# Fitting a nanobody to a DUF6586 protein

The starting design was a nanobody that sat against several helices and a loop of its target, a DUF6586 family protein from Saccharospirillum. All structures and shifts in binding described here were computed, and none was measured.

Target sequence: MNRRGLTNALLYQARLMLTLAEQEAVPAQRQACASSFEVLAHRAWLAAQCEAAESYGVSLAPETPLSELLDAWRERRPDAWELNAVQAGLGQSGHWMQQLHRYLTHWSTGVIPEGVKKADPNRIALVSDDNQEPTNHYRRILNELQQWVDDVRAQGDHS

Starting nanobody: EVKLVESGGGLVQPGGSLRLSCAASGFTSKGYLMGWYRQTPGKQRDLVADIFSSKYTNYGDSVKGRFTISRDNTKNTVYLQMNSLKPEDTAVYYCAARRRKESEPDYWGQGTQVTVSS

Predicted complex (target, then binder):
């Protein structure tokens, strides 16, 4: 499986959606791009962890829940620095890893807005009134994720 | 020739501070997980702290919040700032370099004594 290629594709797609959200004048379309960014960034995050874990011999599907991946990784190599860094980041309030992980954790816990789910067009328009601050926050998170991926890859095998 | 040279150890009163330095030569430490280990007589060397890059740090539970590891890649040097020292921190402190996928360090320093005496 081309782990690096999947991670790269998802990061690229997330960056495209964020760029479109930053440029879109129509509030509903801006919100759609921002929501798409959240999904793609979360998928890129999971793919990056699967990529890192595979270098330790842990080979799980990219859609594997992060907790299951971390458990398998811990069983194989509890001393892996990437594992320790992820666990520390997820446990620290305000850390970019925790914020990014919550993108789909929020959606997967059933806290989906009823108005959006029941096709409330006014809710979509209202939500997109005020997306400048979320866009700036998203850019910071995407940059942190890219740096994480670069750092994991830069430690590639030294003999 | 690979060398790790520790400095900054010594005698300090409880509650005091010391800053250890580890100068690396003969290799580029950037690609290594650099760390500090400590050993009391009759015991194994225990991980105190390690750092990869300038950013990813890990600490032993007994030193978390009191010790800070940092690194200056331009000087190929790793630092351990030790605050709020306790008598149980007394040990020989070793600098070590480990490749990320290995369980044991490739290189060790000679060690520096830290003594916290009431």
């Amino acid at each position: 499986m081309n782990r690096r290629g999947l991670t790269n594709a998802l990061l690229y797609q997330a960056r495209l959606m964020l760029t479109l959200a930053e440029q879109e004048a129509v509030p509903a379309q801006r919100q759609a791009c921002a929501s798409s960014f959240e999904v793609l960034a979360h998928r890129a995050w999971l793919a990056a962890q699967c990529e890192a874990a595979e270098s330790y011999g842990v080979s799980l599907a990219p859609e594997t829940p992060l907790s299951e991946l971390l458990d398998a990784w811990r069983e194989r190599r509890p001393d892996a620095w990437e594992l320790n860094a992820v666990q520390a980041g997820l446990g620290q309030s305000g850390h970019w890893m925790q914020q990014l992980h919550r993108y789909l954790t929020h959606w997967s816990t059933g806290v989906i807005p009823e108005g959006v789910k029941k096709a409330d067009p006014n809710r979509i328009a209202l939500v997109s009134d005020d997306n400048q601050e979320p866009t700036n926050h998203y850019r910071r998170i995407l940059n942190e994720l890219q740096q994480w991926v670069d750092d994991v890859r830069a430690q590639g095998d030294h003999s | 020739e690979v060398k790790l040279v520790e400095s900054g150890g010594g005698l300090v009163q409880p509650g005091g501070s010391l800053r250890l330095s580890c100068a690396a030569s003969g290799f580029t430490s950037k690609g290594y997980l650099m760390g500090w280990y400590r050993q009391t007589p009759g015991k194994q060397r225990d991980l105190v702290a390690d750092i990869f890059s300038s950013k990813y740090t890990n600490y032993g539970d007994s030193v978390k919040g009191r010790f800070t590891i940092s690194r200056d890649n331009t000087k190929n040097t790793v630092y351990l700032q030790m605050n709020s020292l306790k008598p149980e921190d007394t040990a020989v402190y070793y600098c070590a370099a480990r490749r990320r996928k290995e369980s044991e360090p490739d290189y060790w320093g000679q060690g520096t004594q830290v003594t916290v005496s009431s």

Residues are numbered sequentially along each chain, not by an antibody scheme. The binder's Leu33 in CDR1 and its Phe52 and Tyr56 in CDR2 gathered around the target's Trp81. Nearby, binder Lys55 paired with target Glu144, while CDR3 reached the target's Ser55, Arg77, Asp79 and Gln155. Each round made one change to the incumbent, the best design up to that point, and was judged against it.

## The side chains around the target's Trp81

Round 1 changed the binder's phenylalanine 52 to methionine, and the variant scored below the starting design. Phe52 had rested against the target's Trp81 and Gln155. With methionine, the binder could not be placed reliably, so there were no new contacts to compare. A flexible chain may be a poor substitute for a flat ring beside a tryptophan.

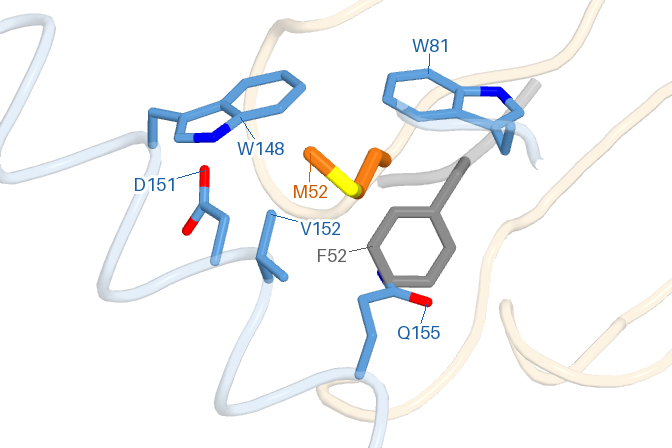
Phenylalanine 52 (gray) to methionine (orange), with the target's Trp81, Trp148, Asp151, Val152 and Gln155 in blue. Each close-up shows one of several predicted models, with close polar atoms joined by dashes; some don't hold up in repeat predictions, and the text doesn't count them.

In round 2, changing phenylalanine 52 to tyrosine was predicted to destabilize the complex severely. Tyrosine keeps the ring and adds a hydroxyl, which needs both room and a polar partner. It may have lacked these here, but the modelled arrangement was too uncertain to tell.

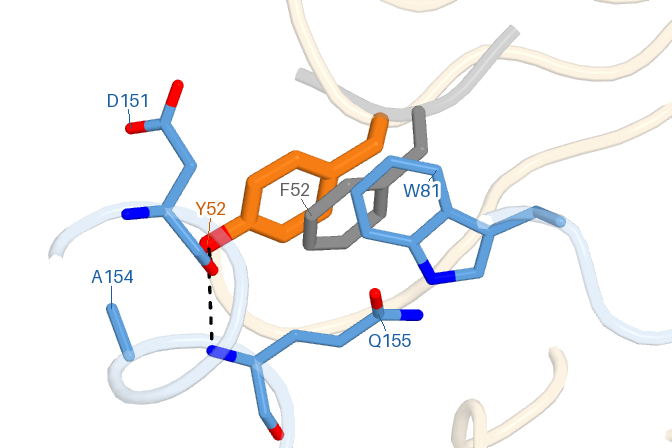
Phenylalanine 52 to tyrosine, with the target's Trp81, Asp151, Ala154 and Gln155.

Round 3 took the binder's leucine 33 to isoleucine, and the predicted effect was negative. Leu33 had leaned on the target's Trp81, whereas the variant gave no dependable structure of the complex. Isoleucine is equally large but branches closer to the backbone, which suggests that shape mattered here. The starting design remained the incumbent.

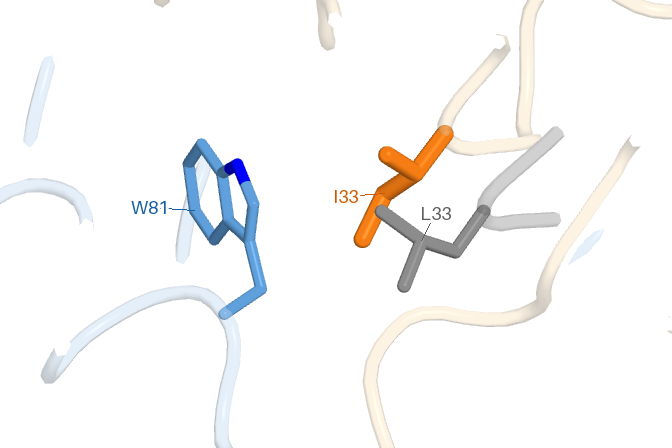
Leucine 33 to isoleucine, beside the target's Trp81.

## CDR2, CDR1 and the acidic helix

With lysine 55 changed to arginine in round 4, the nanobody was predicted to bind better. The lysine had formed a salt bridge with the target's Glu144, and the arginine kept it while also reaching Asp151. These acids lie about two turns apart on one face of a helix, and arginine's broad, charged tip probably spanned that gap more easily. Arg55 was carried forward.

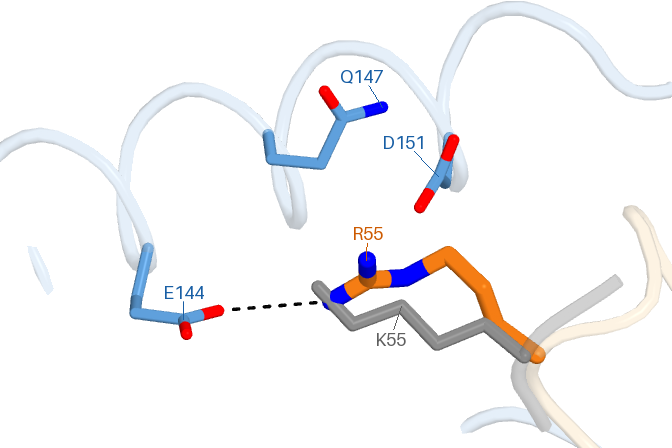
Lysine 55 to arginine, with the target's Glu144, Gln147 and Asp151.

Round 5 changed serine 29 to isoleucine in CDR1 and scored about level with the incumbent. Neither side chain made lasting contact with the target. Elsewhere, CDR3 gained hydrogen bonds involving the target's Gln155 and Val152, while binder Arg55 lost its bridge to Asp151 and binder Lys101 its bond to Gln155. The gains and losses may have cancelled, and Ser29 stayed.

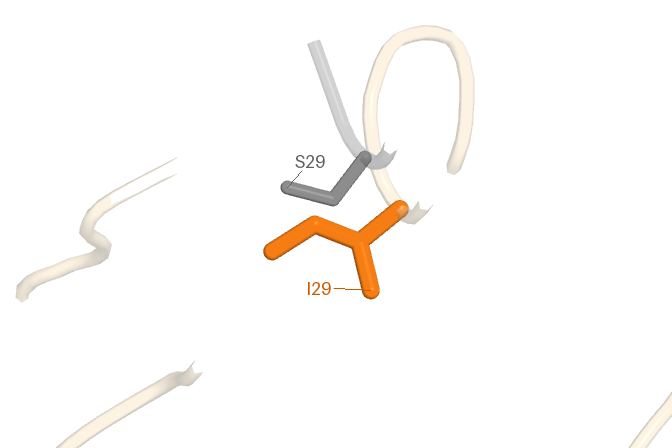
Serine 29 to isoleucine, with no target residue near enough to draw.

Round 6 repeated phenylalanine 52 to methionine, now alongside Arg55, and the predicted effect was strongly negative. The ring had touched the target's Trp81, Asp151, Ala154 and Gln155, but methionine reached only Trp81. The binder's Arg55 and Tyr56 also lost their polar links to Asp151, and its Arg98 lost the salt bridge to Asp79. New contacts from binder Arg100 evidently did not compensate. The ring may therefore have helped to position its neighbours as well as covering the surface.

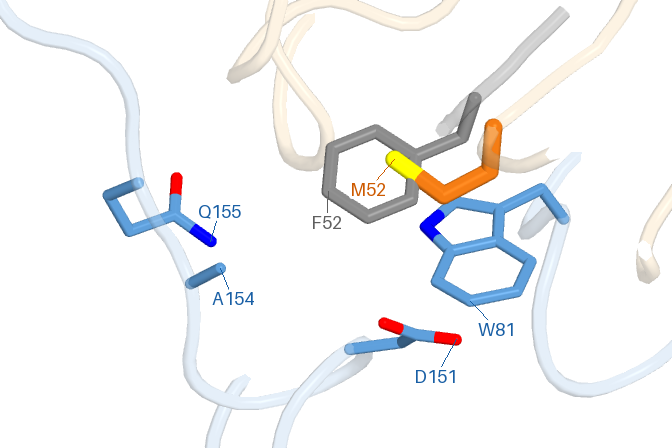
Phenylalanine 52 to methionine, with the target's Trp81, Asp151, Ala154 and Gln155.

Changing the binder's serine 53 to lysine in round 7 was predicted to stabilize the complex. Serine had only grazed the target's Asp151, whereas the longer lysine lay against it and formed a salt bridge. Extra reach and positive charge plausibly suited this acidic helix. Other contacts moved too: the binder gained hydrogen bonds to the target backbone at Val152 and Gly156, and its losses included the bridge from Arg98 to target Asp79. Lys53 joined Arg55 in the incumbent.

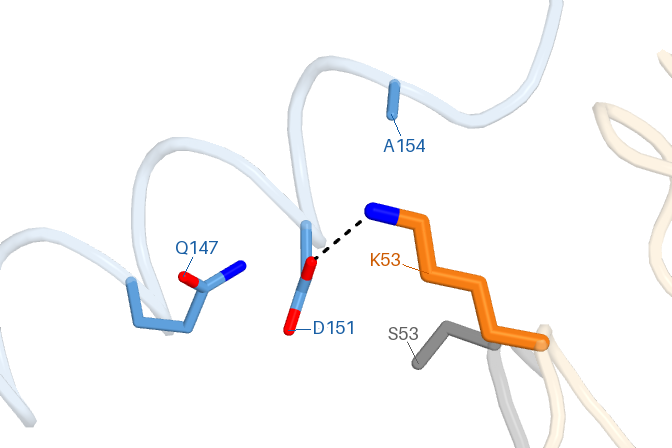
Serine 53 to lysine, with the target's Gln147, Asp151 and Ala154.

## Around the target's Gln155

Round 8 changed arginine 100 to proline in CDR3, and the result scored above the incumbent. Arginine had hardly met the target's Gln155, but proline settled against it and the binder shifted position. Binder Arg55 now touched Gln147, binder Tyr56 touched Ala85, and binder Arg98 hydrogen-bonded to the backbone of Asp79. Some contacts lapsed, including the salt bridge from Lys53 to target Asp151. Proline restricts the backbone, so it may have held the loop in a shape that seated the binder better. Pro100 was kept.

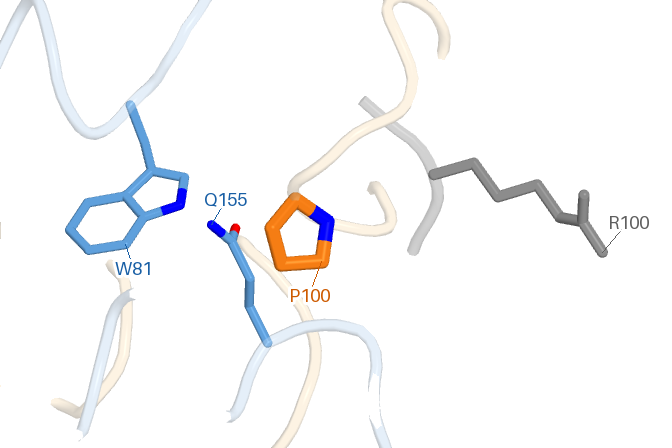
Arginine 100 to proline, with the old binder laid onto the new pose beside the target's Trp81 and Gln155.

In round 9, a variant taking lysine 101 to leucine was predicted to bind worse. Leucine preserved the packing against the target's Tyr56 and Gln155 and the backbone hydrogen bond to its Arg77. Having no polar tip, it lost lysine's hydrogen bond to target Ser55, a likely reason for the drop. The binder's own Tyr56 also slipped away from Ala85.

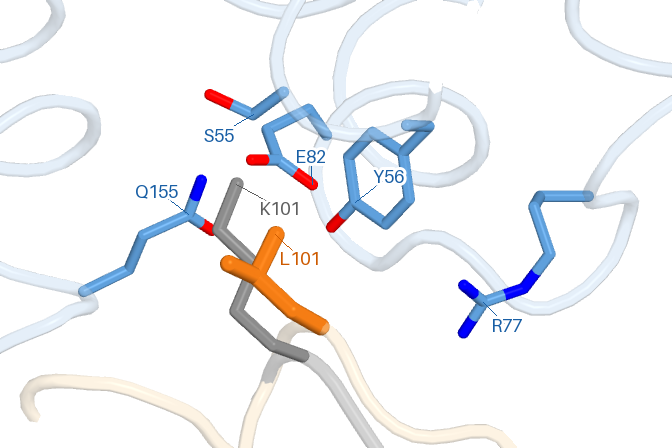
Lysine 101 to leucine, with the target's Ser55, Tyr56, Arg77, Glu82 and Gln155.

Round 10 revisited phenylalanine 52 to tyrosine, and the predicted effect was roughly neutral. Tyrosine stayed against the target's Trp81 but gave up Gln155, and Phe52 was retained. The same change had been very costly in round 2. Perhaps the intervening changes had made room for the hydroxyl, although the contacts did not establish why.

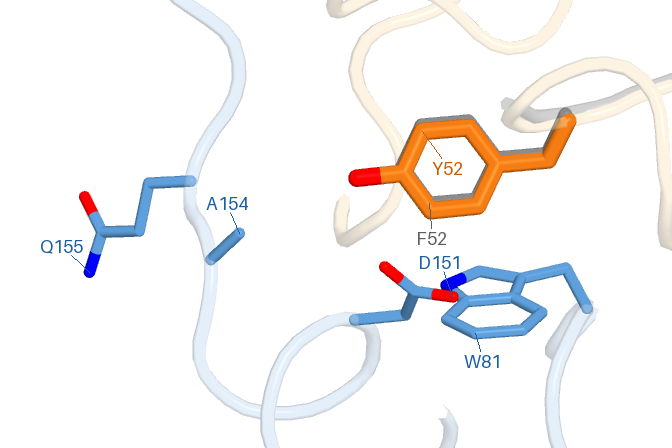
Phenylalanine 52 to tyrosine, among the target's Trp81, Asp151, Ala154 and Gln155.

Changing lysine 101 to arginine in round 11 left predicted binding about the same. Arginine kept lysine's contacts, including the hydrogen bond to target Ser55. It also packed against that serine and bonded to the target backbone at Val152, with no evident benefit. Together with the leucine result, this suggested that a long, positively charged hydrogen bond donor was enough. Lys101 stayed.

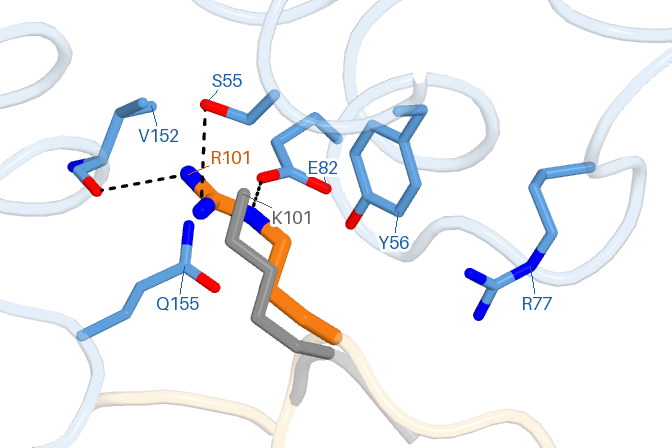
Lysine 101 to arginine, with the target's Ser55, Tyr56, Arg77, Glu82, Val152 and Gln155.

## Between the target's Trp81 and Trp148

Round 12 changed the binder's tyrosine 56 to methionine and scored far below the incumbent. The tyrosine had nestled against the target's Trp81, Ala85, Trp148 and Asp151, and hydrogen-bonded to that aspartate. No trustworthy placement emerged for the variant. Methionine has neither a ring nor a hydroxyl, so hydrophobic character alone was probably insufficient.

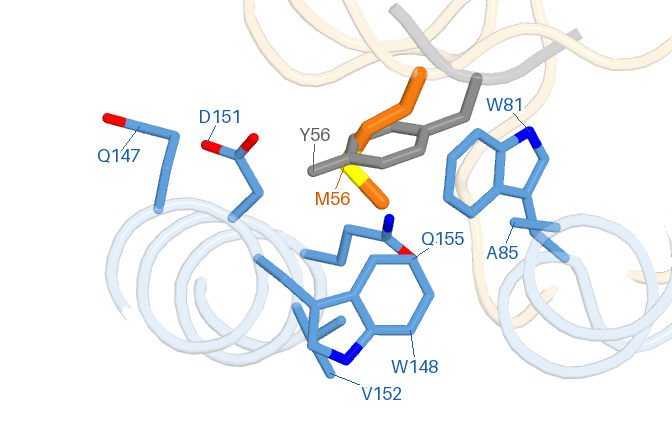
Binder tyrosine 56 to methionine, with target residues including Trp81, Ala85, Trp148 and Asp151.

For round 13, binder tyrosine 56 to arginine, the predicted effect was strongly negative. The variant's position on the target was again uncertain. Although arginine could in principle pair with the target's Asp151, it would bring a charge into a largely nonpolar site and probably fill it less well than the ring.

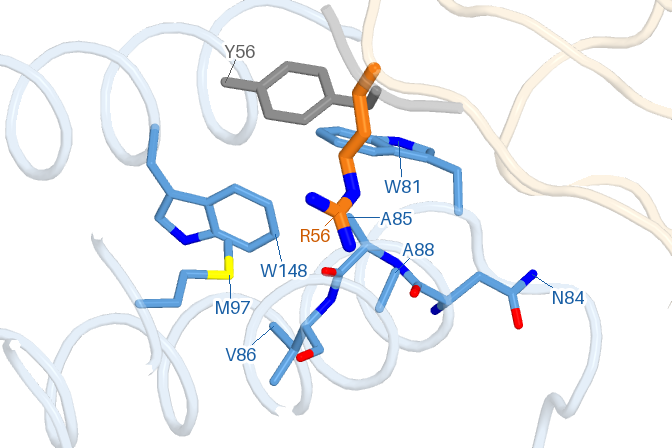
Binder tyrosine 56 to arginine, laid onto the earlier design's pose, with target residues including Trp81, Asn84, Ala85 and Trp148.

## CDR3 and the target's loop

In round 14, changing the binder's arginine 98 to asparagine was predicted to destabilize the complex. In the incumbent, Arg98 held the target's Asp79 through both a salt bridge and a hydrogen bond to its backbone. Asparagine made no persistent contact, presumably because it was too short and lacked the charge.

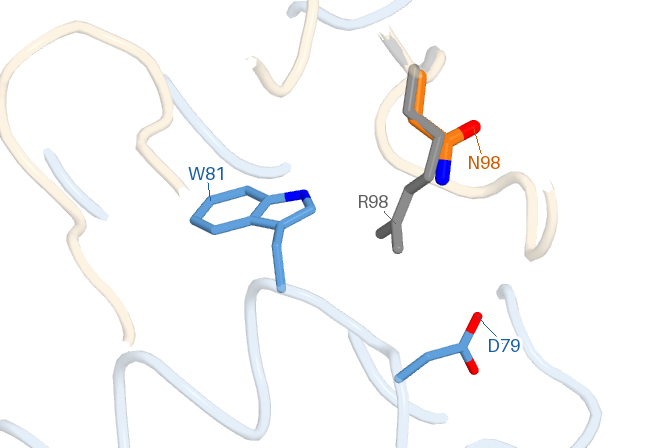
Arginine 98 to asparagine, with the target's Asp79 and Trp81.

Round 15 took proline 100 to histidine, and the nanobody was predicted to bind worse. Histidine only brushed the target's Gln155, and the binder shifted, losing the contacts with Gln147, Ala85 and the Asp79 backbone that had arrived with proline. Gains elsewhere, including a restored salt bridge from binder Lys53 to Asp151, did not make up the difference. This reversal supported the idea that proline influenced how the whole binder sat.

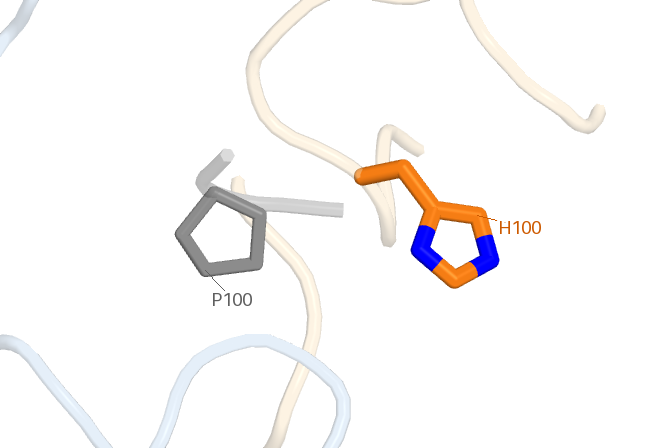
Proline 100 to histidine, with the old binder laid onto the new pose and no target residue near enough to draw.

## The whole interface

The best design came from round 8 and combined lysine 55 to arginine, serine 53 to lysine and arginine 100 to proline. It was predicted to bind far better than the start, and its interface was modelled with confidence.

Final nanobody: EVKLVESGGGLVQPGGSLRLSCAASGFTSKGYLMGWYRQTPGKQRDLVADIFKSRYTNYGDSVKGRFTISRDNTKNTVYLQMNSLKPEDTAVYYCAARRPKESEPDYWGQGTQVTVSS

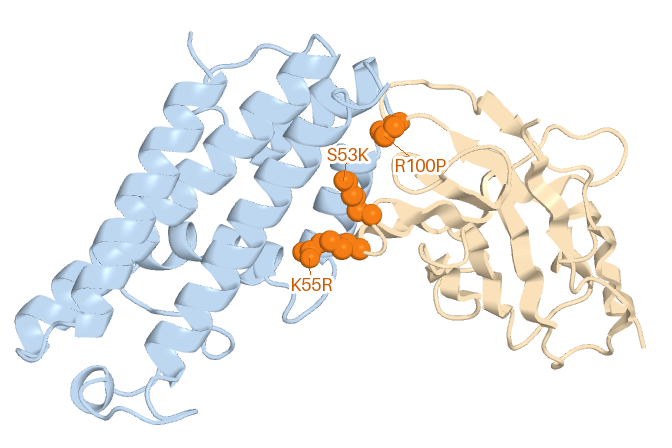
The final complex, with the target in pale blue, the binder in pale orange and the side chains that differ from the start as orange spheres.

The predictions favored a closely fitted cluster around the target's Trp81: leucine at binder position 33, an aromatic ring at 52 and tyrosine at 56, which also reached Trp148 and Asp151. Phenylalanine was the safer ring at 52, since tyrosine was tolerated only in the later design. Along the acidic helix bearing the target's Glu144 and Asp151, they favored long, positive side chains, with arginine at 55 and lysine at 53.

In CDR3, they favored arginine at 98 for the target's Asp79, proline at 100 against its Gln155, and lysine or arginine at 101 for its Ser55. The changes to avoid, by these predictions, were removing the ring at binder position 52 or 56, moving the branch at 33, putting a short neutral side chain at 98, giving up the proline at 100 and stripping the polar tip from 101.